The target is a bacterial FecR protein domain-containing protein.

Target sequence: MNDLRNIVSALVVSVFAWAPLMSHAQTEPVGFVKTVKGEAWITTAGQRVPAQLGTPVMQGSQLKTGPAGTLGVTFKDNTVMSFGPDTEMTVDEYLYAPAQGQLKLGTRLAKGSLNYVSGMLAKLKPEAVTVKTPGGIIGVRGTQFAATVQETP

Starting nanobody, numbered sequentially along the chain: QVQLVESGGGLVQAGGSLRLSCAASGFTFTIEAIGWYRQAPGKQRELVAAIDSDGMTMYADFVEGRFTISRGNAKNTVYLQMNSLSVEDTAVYYCATVEPFPGGRYREYWGQGTQVTVSS

This is the structural model for those sequences.
């Protein structure tokens, strides 16, 4: 009978092969906080931190402002997003891979308000920028636009 | 109607330099940005560099500081200064821009391209 060490070695190899094959998401920031007033928070990979000047924003980050809070973020392509009070937004996707023609900025505005100033992504490929809301998808309109969710006329 | 015309391509030895020009004419809208793209045989077209109306620039990672995009004095011309060229830079180089339409639609405009060939 073969001893136990050969069986254990085969199982250990399988576990390690799984770990090295995991593609790690880009860990570099896609943007940074440039302005903040009142309370605002950034949650990345489940870790919630108060937003401060220079706080990094990652793909997958959730941005949230309090009742008197505002937040401004500048992305790597110089897109500027400003958020009014009671805002919740997630950076769903940010692709800045010009070598492969992959330019994408997808965000989800769950509530509150956004002022959007176009950066290079929108200027080169406006269809690559979307803002998803409960009421639908908003595309880029010109060099600057605003969006509001959950307002009663 | 926007017309984009590339020039400045040619044959160059590895390590050499070329300066590409993109002349824009006939436009009836504000050009917000002009991009330089390249396509090698059998490969997908890829962005090389871009410059917007405010002078902000963007470069593909493979550029690695070797290329510089700039605007000419007349603002109708965009240049791509290419230094330290290697055989991997061999491609047809295009400039392109986007025209907006009502309803949020956009149309792309491309030049005819200029060949850059880098010999080893």
């Amino acid at each position: 009978m073969n001893d136990l060490r050969n069986i254990v070695s085969a199982l250990v190899v399988s576990v390690f092969a799984w770990a090295p094959l995991m593609s790690h998401a880009q860990t570099e920031p896609v943007g940074f906080v440039k302005t903040v007033k009142g309370e605002a928070w950034i949650t990345t990979a489940g870790q919630r931190v108060p937003a401060q000047l220079g706080t990094p924003v990652m793909q997958g980050s959730q941005l949230k402002t309090g009742p008197a809070g505002t937040l401004g973020v500048t992305f790597k392509d110089n897109t500027v997003m400003s958020f009014g009070p009671d805002t919740e937004m997630t950076v769903d996707e940010y692709l800045y891979a010009p070598a492969q023609g992959q330019l994408k900025l997808g965000t989800r505005l769950a509530k509150g308000s956004l002022n959007y100033v176009s950066g290079m992504l929108a200027k080169l490929k406006p269809e690559a920028v979307t803002v998803k809301t409960p009421g639908g998808i908003i595309g880029v309109r010109g060099t600057q636009f605003a969006a509001t969710v959950q307002e009663t006329p | 109607q926007v017309q984009l015309v590339e020039s400045g391509g040619g044959l160059v030895q590895a390590g050499g330099s070329l300066r590409l020009s993109c002349a824009a004419s006939g436009f009836t809208f504000t050009i917000e940005a002009i991009g330089w793209y390249r396509q090698a045989p059998g490969k997908q077209r890829e962005l090389v560099a871009a410059i917007d109306s405010d002078g902000m620039t963007m470069y593909a990672d493979f550029v690695e500081g070797r290329f510089t995009i700039s605007r000419g004095n007349a603002k109708n011309t965009v240049y791509l200064q290419m230094n330290s060229l290697s055989v991997e830079d061999t491609a047809v180089y295009y400039c392109a821009t986007v025209e907006p339409f009502p309803g949020g639609r956009y149309r792309e405009y491309w030049g005819q391209g200029t060949q850059v060939t880098v010999s080893s």

All structures and binding effects described here are computed predictions, and none has been measured.

## Step 1: E32W and D52V

Problem: The binder's Glu32 (CDR1) rests against target Lys123, while its Asp52 (CDR2) forms a salt bridge with that lysine and touches target Met120. Gain, loss or no change from E32W with D52V?

Solution: A predicted loss, with no reliable model of the complex. Valine cannot keep the salt bridge, which is a likely cost, though the bulky tryptophan may also contribute.

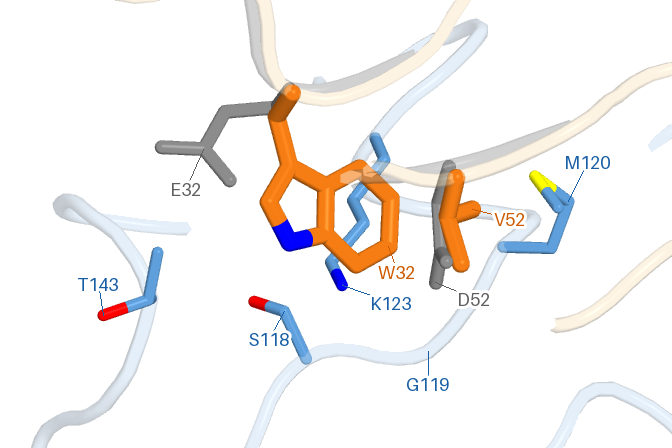
E32W and D52V laid onto the incumbent's pose, with old side chains gray, new ones orange and target residues, including Met120 and Lys123, blue. Throughout, dashed lines are the polar contacts of just the one model drawn; the text follows the consensus of the predictions, so the two can differ.

## Step 2: A33Y

Problem: Ala33 in CDR1 also sits against target Lys123. How does A33Y affect complex formation?

Solution: Complex formation is predicted to be disfavoured. The binder's placement becomes uncertain, perhaps because a ring cannot fit where a methyl group did.

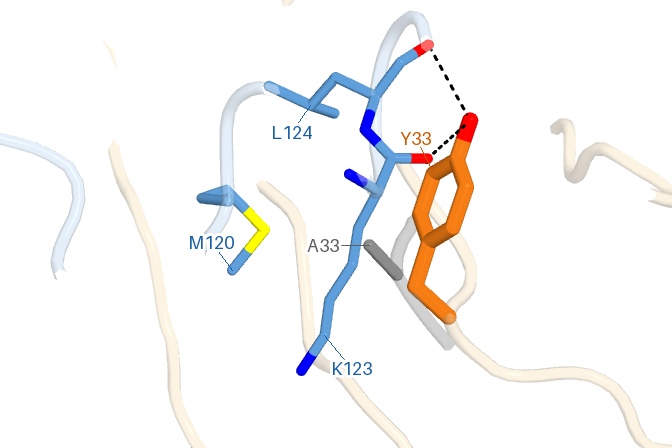
A33Y beside target Met120, Lys123 and Leu124.

## Step 3: A50V

Problem: Ala50 in CDR2 nestles against target Met120 and Leu124. What does A50V do to affinity?

Solution: Predicted affinity decreases, and no convincing pose emerges. Valine suits these hydrophobic neighbours chemically, so its extra bulk is the likelier problem.

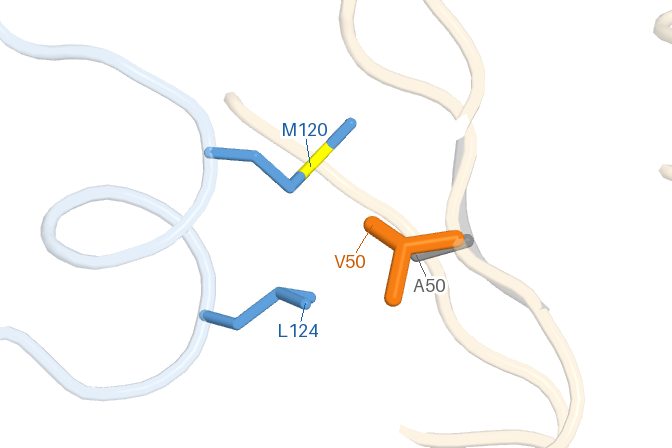
A50V overlaid on the incumbent's pose, with target Met120 and Leu124.

## Step 4: D54W and Y106F

Problem: Asp54 in CDR2 grazes target Lys123, and Tyr106 in CDR3 lies against target Pro126. Do D54W and Y106F push affinity up or down?

Solution: Down, by prediction, with no dependable structure to inspect. Losing a negative charge near the lysine or losing the tyrosine hydroxyl could each matter.

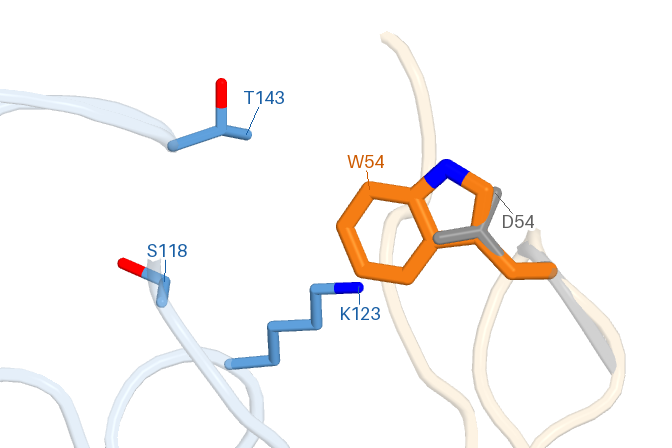
D54W overlaid on the incumbent's pose, with target Ser118, Lys123 and Thr143.

## Step 5: E32Q and A33D

Problem: The binder's Glu32 and Ala33 both touch target Lys123. Would ordering E32Q with A33D give me a better binder?

Solution: No, it is expected to be worse, and its pose is unresolved. The pair shifts a negative charge along by one residue, possibly into a spot too tight for it.

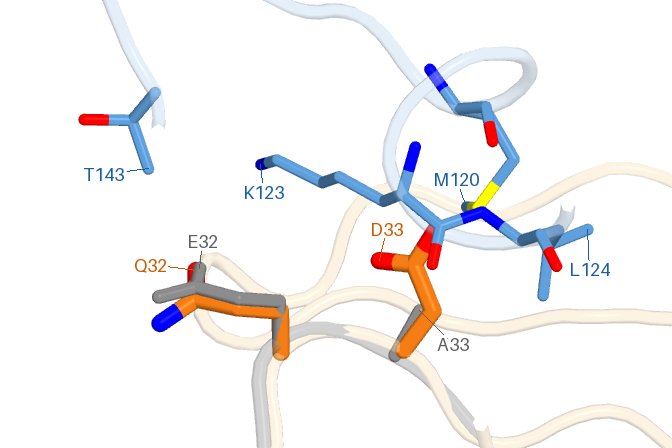
E32Q and A33D overlaid on the incumbent's pose, with target Met120, Lys123 and Leu124.

## Step 6: G35S and D54E

Problem: Gly35 in CDR1 only brushes target Leu124, as the binder's Asp54 does target Lys123. Tell me if G35S with D54E compromises binding.

Solution: Yes, predicted binding is compromised, so the starting design remains the incumbent. Both side chains grow, but without a trustworthy pose the cause stays open.

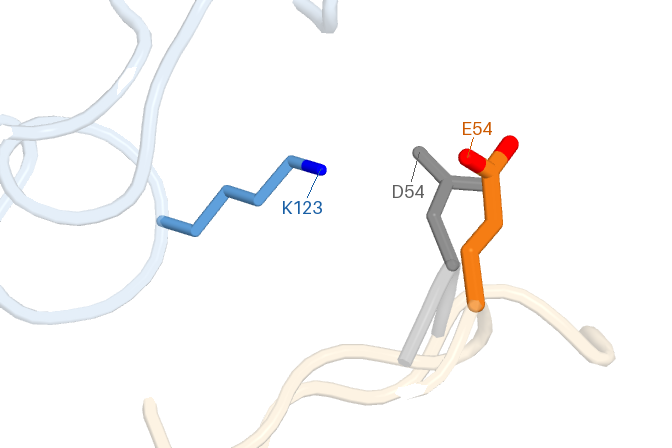
D54E overlaid on the incumbent's pose, with target Lys123.

## Step 7: E108R

Problem: Glu108 in CDR3 lies close to target Glu127. Gain, loss or no change from E108R?

Solution: A large predicted gain, and this variant becomes the incumbent. Arg108 forms a salt bridge with target Glu127 and a hydrogen bond to the backbone of target Leu124. Elsewhere, binder Tyr106 gains a hydrogen bond to Glu127, and binder Met56 meets target Met120. Turning charge repulsion into attraction probably drives the improvement.

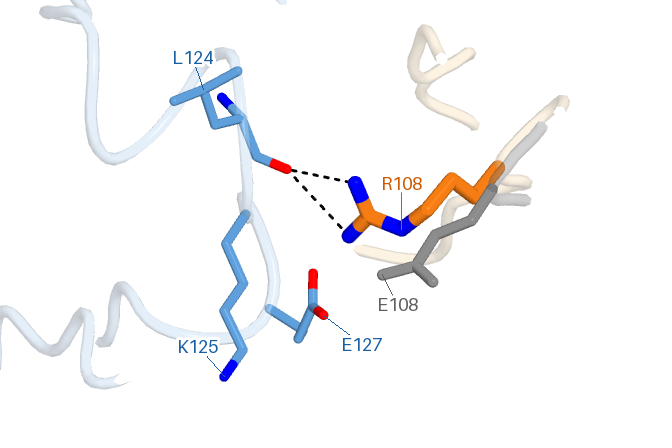
E108R beside target Leu124, Lys125 and Glu127.

## Step 8: M56F and P100L

Problem: Met56 in CDR2 touches target Asp77, Asn78 and Met120, while Pro100 in CDR3 has no lasting target contact. Predict the effect of M56F with P100L on complex formation.

Solution: Complex formation is predicted to be favoured, and both substitutions carry forward. Phe56 keeps the same partners, Leu100 reaches target Pro126 and Gly142, and binder Ala33 settles against target Lys123. The leucine's added packing is a plausible reason, though this step cannot separate the two substitutions.

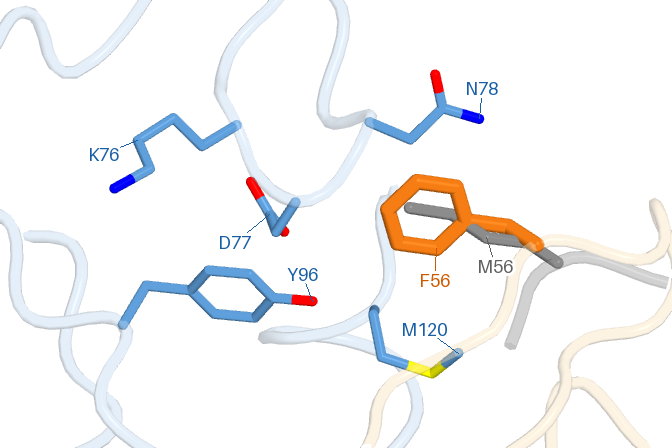
M56F beside target Asp77, Asn78, Tyr96 and Met120.

## Step 9: D52E and T57A

Problem: Binder Asp52 touches target Met120 and pairs with target Lys123, while Thr57 in CDR2 makes no consistent contact. Evaluate the effect of D52E with T57A on affinity.

Solution: Computed affinity decreases. Glu52 keeps the salt bridge and adds a hydrogen bond to the backbone of target Met120, and Ala57 stays out of contact. The contacts do not explain this loss.

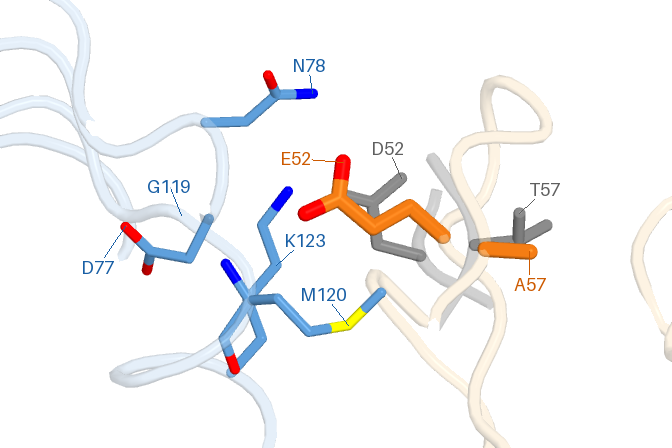
D52E and T57A with target Asn78, Met120 and Lys123.

## Step 10: A50Y

Problem: Binder Ala50 still lies against target Met120 and Leu124. In your opinion, does A50Y move affinity up or down?

Solution: Far down in the prediction, leaving no credible pose. Together with the valine result, this suggests that position 50 has little room to spare.

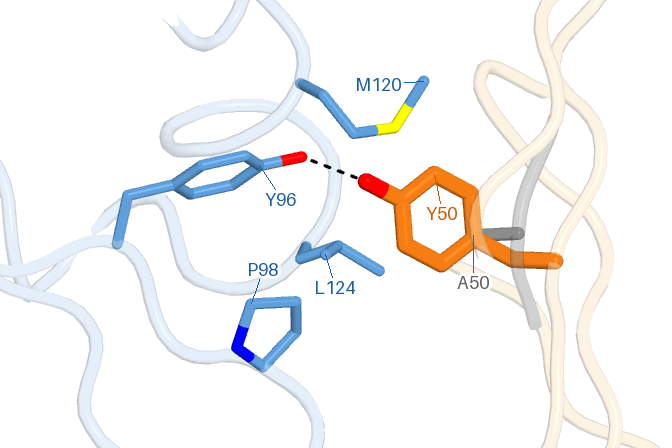
A50Y beside target Tyr96, Pro98, Met120 and Leu124.

## Step 11: I51Y and S53Y

Problem: In CDR2, Ile51 skims target Met120 and Ser53 has no regular target partner. Would I51Y with S53Y be a better binder to order?

Solution: No, it is modelled as a worse one. Neither tyrosine adds a contact. The cost may lie in the shape of the binder's own loop, but the interface offers no explanation.

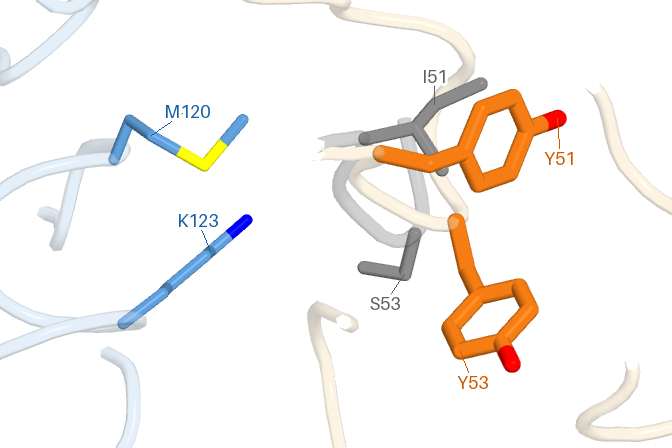
I51Y and S53Y with target Met120 and Lys123.

## Step 12: G104D

Problem: Gly104 in CDR3 lightly touches target Val140 and Arg141. Does G104D compromise binding?

Solution: No, predicted binding is about the same, and the incumbent keeps its glycine. Asp104 rests on target Gly139 and Arg141 but forms no salt bridge, which may be why the opposite charge brings no benefit.

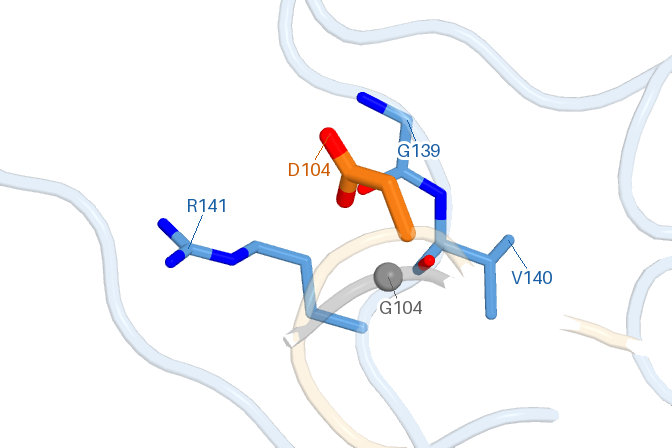
G104D beside target Gly139, Val140 and Arg141.

## Step 13: E32L and F56M

Problem: Binder Glu32 touches target Lys123 and Thr143, and binder Phe56 touches target Asp77, Asn78 and Met120. Gain, loss or no change from E32L with F56M?

Solution: A predicted gain, and both substitutions enter the incumbent. Leu32 stays against Lys123, and Met56 against Asn78 and Met120. Framework Leu47 gains packing and a backbone hydrogen bond with target Ala99, while binder Ala50 loses its contacts and binder Met58 leaves target Tyr96. The binder may be seating itself a little differently. Neither substitution can take sole credit, but Phe56 appears dispensable.

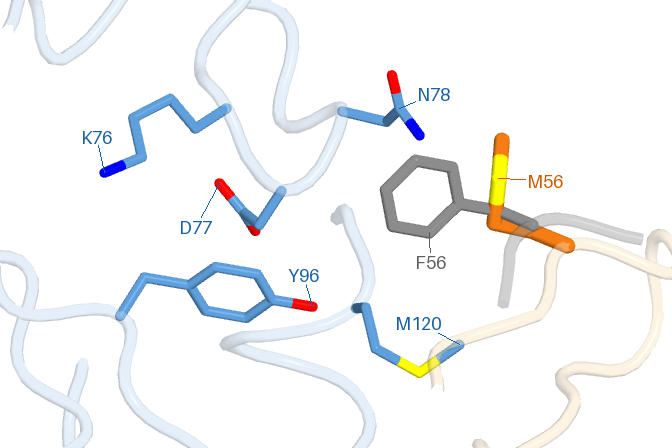
F56M beside target Asp77, Asn78, Tyr96 and Met120.

## Step 14: L100F and R108P

Problem: Binder Leu100 touches target Gly142, and binder Arg108 bonds to target Glu127 and Leu124. What do you predict for complex formation with L100F and R108P?

Solution: It is predicted to be disfavoured. Phe100 finds target Lys123 and Pro126, but Pro108 makes no stable contact, and binder Leu47 lets go of target Ala99 and Leu124. Losing the arginine's bonds probably outweighs anything the ring adds.

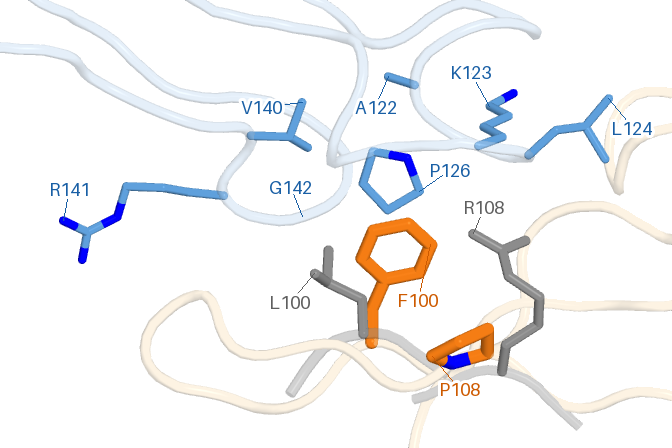
L100F and R108P with target Lys123, Leu124, Pro126 and Gly142.

## Step 15: L100S and R108E

Problem: The incumbent again offers Leu100 against target Gly142 and Arg108 paired with target Glu127. How does affinity respond to L100S with R108E?

Solution: Predicted affinity falls sharply, and the binder cannot be placed with confidence. Glutamate presumably restores the repulsion with Glu127, while serine may give up the leucine's packing.

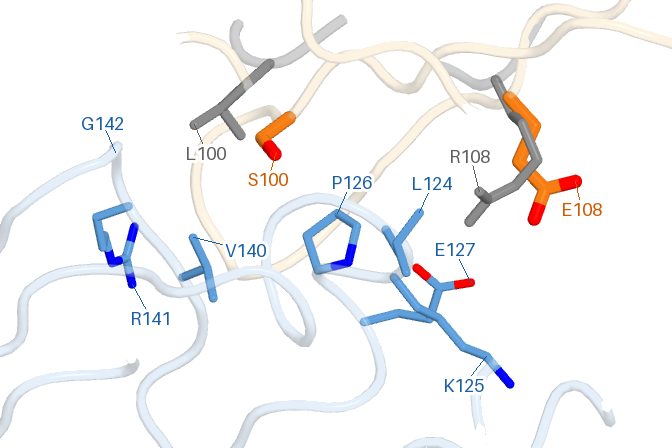
L100S and R108E overlaid on the incumbent's pose, with target Leu124, Pro126, Glu127 and Gly142.

## Step 16: L32R and G104M

Problem: Binder Leu32 leans on target Lys123, and binder Gly104 just reaches target Val140 and Arg141. Do L32R and G104M send affinity up or down?

Solution: Down, by a large predicted margin. Arg32 touches target Lys123 and Thr143 and hydrogen bonds to the backbone of target Gly142. Met104 meets target Ile138, Gly139 and Arg141, while binder Leu47 loses packing with target Ala99 and Leu124. A positive charge beside Lys123 may cost more than the new contacts repay, though the methionine could share the blame.

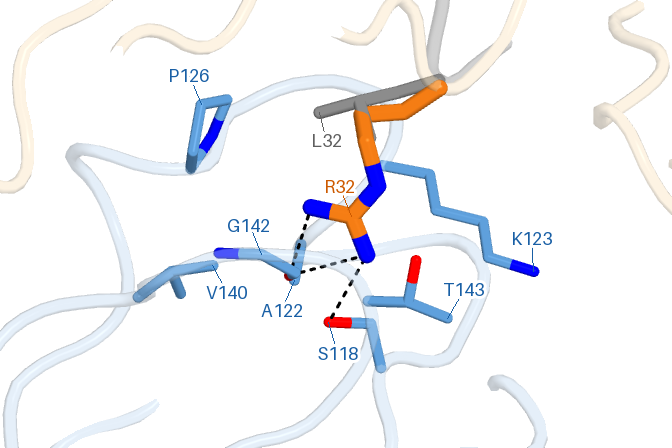
L32R beside target Lys123, Gly142 and Thr143.

## What this target wants

The best design comes from step 13. It differs from the start by E32L, P100L and E108R, and is predicted to bind far better, with a confidently modelled interface.

Its sequence: QVQLVESGGGLVQAGGSLRLSCAASGFTFTILAIGWYRQAPGKQRELVAAIDSDGMTMYADFVEGRFTISRGNAKNTVYLQMNSLSVEDTAVYYCATVELFPGGRYRRYWGQGTQVTVSS

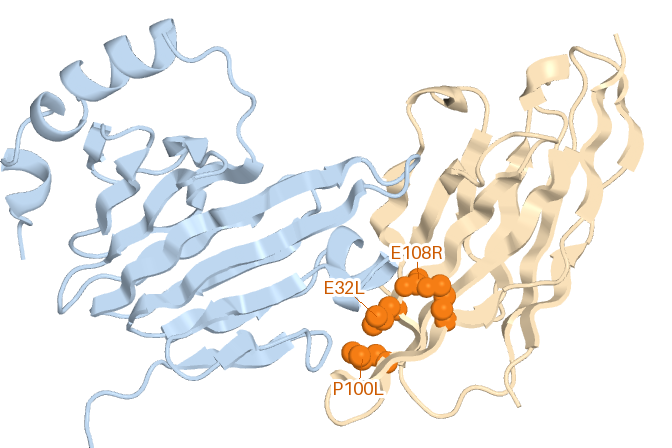
The whole final complex, with the target pale blue, the binder pale orange and the E32L, P100L and E108R side chains as orange spheres.

The predictions favour a binder that complements the charges along the target's mostly helical stretch from Met120 to Glu127. The clearest preference is for arginine at binder position 108, which engages both target Glu127 and the backbone of Leu124. Target Lys123 takes salt bridges from binder Asp52 and Asp54, with nonpolar Leu32 and small Ala33 alongside.

Around these charges, the favoured design supplies hydrophobic packing. Its Met56 and Met58 cover target Met120, its Val98 and Tyr106 meet target Pro126, and its Leu100 reaches target Gly142. Framework Leu47 holds target Pro98, Ala99 and Leu124, and the backbone of binder Gly103 bonds to target Arg141. The leucines at 32 and 100 each arrive with another substitution, so their individual value is less certain.

The predictions argue against an acid at binder position 108, tyrosine at 33 and added bulk at 50. On the weaker evidence of paired substitutions, they also favour keeping Asp52 and Asp54 and avoiding a positive charge next to target Lys123.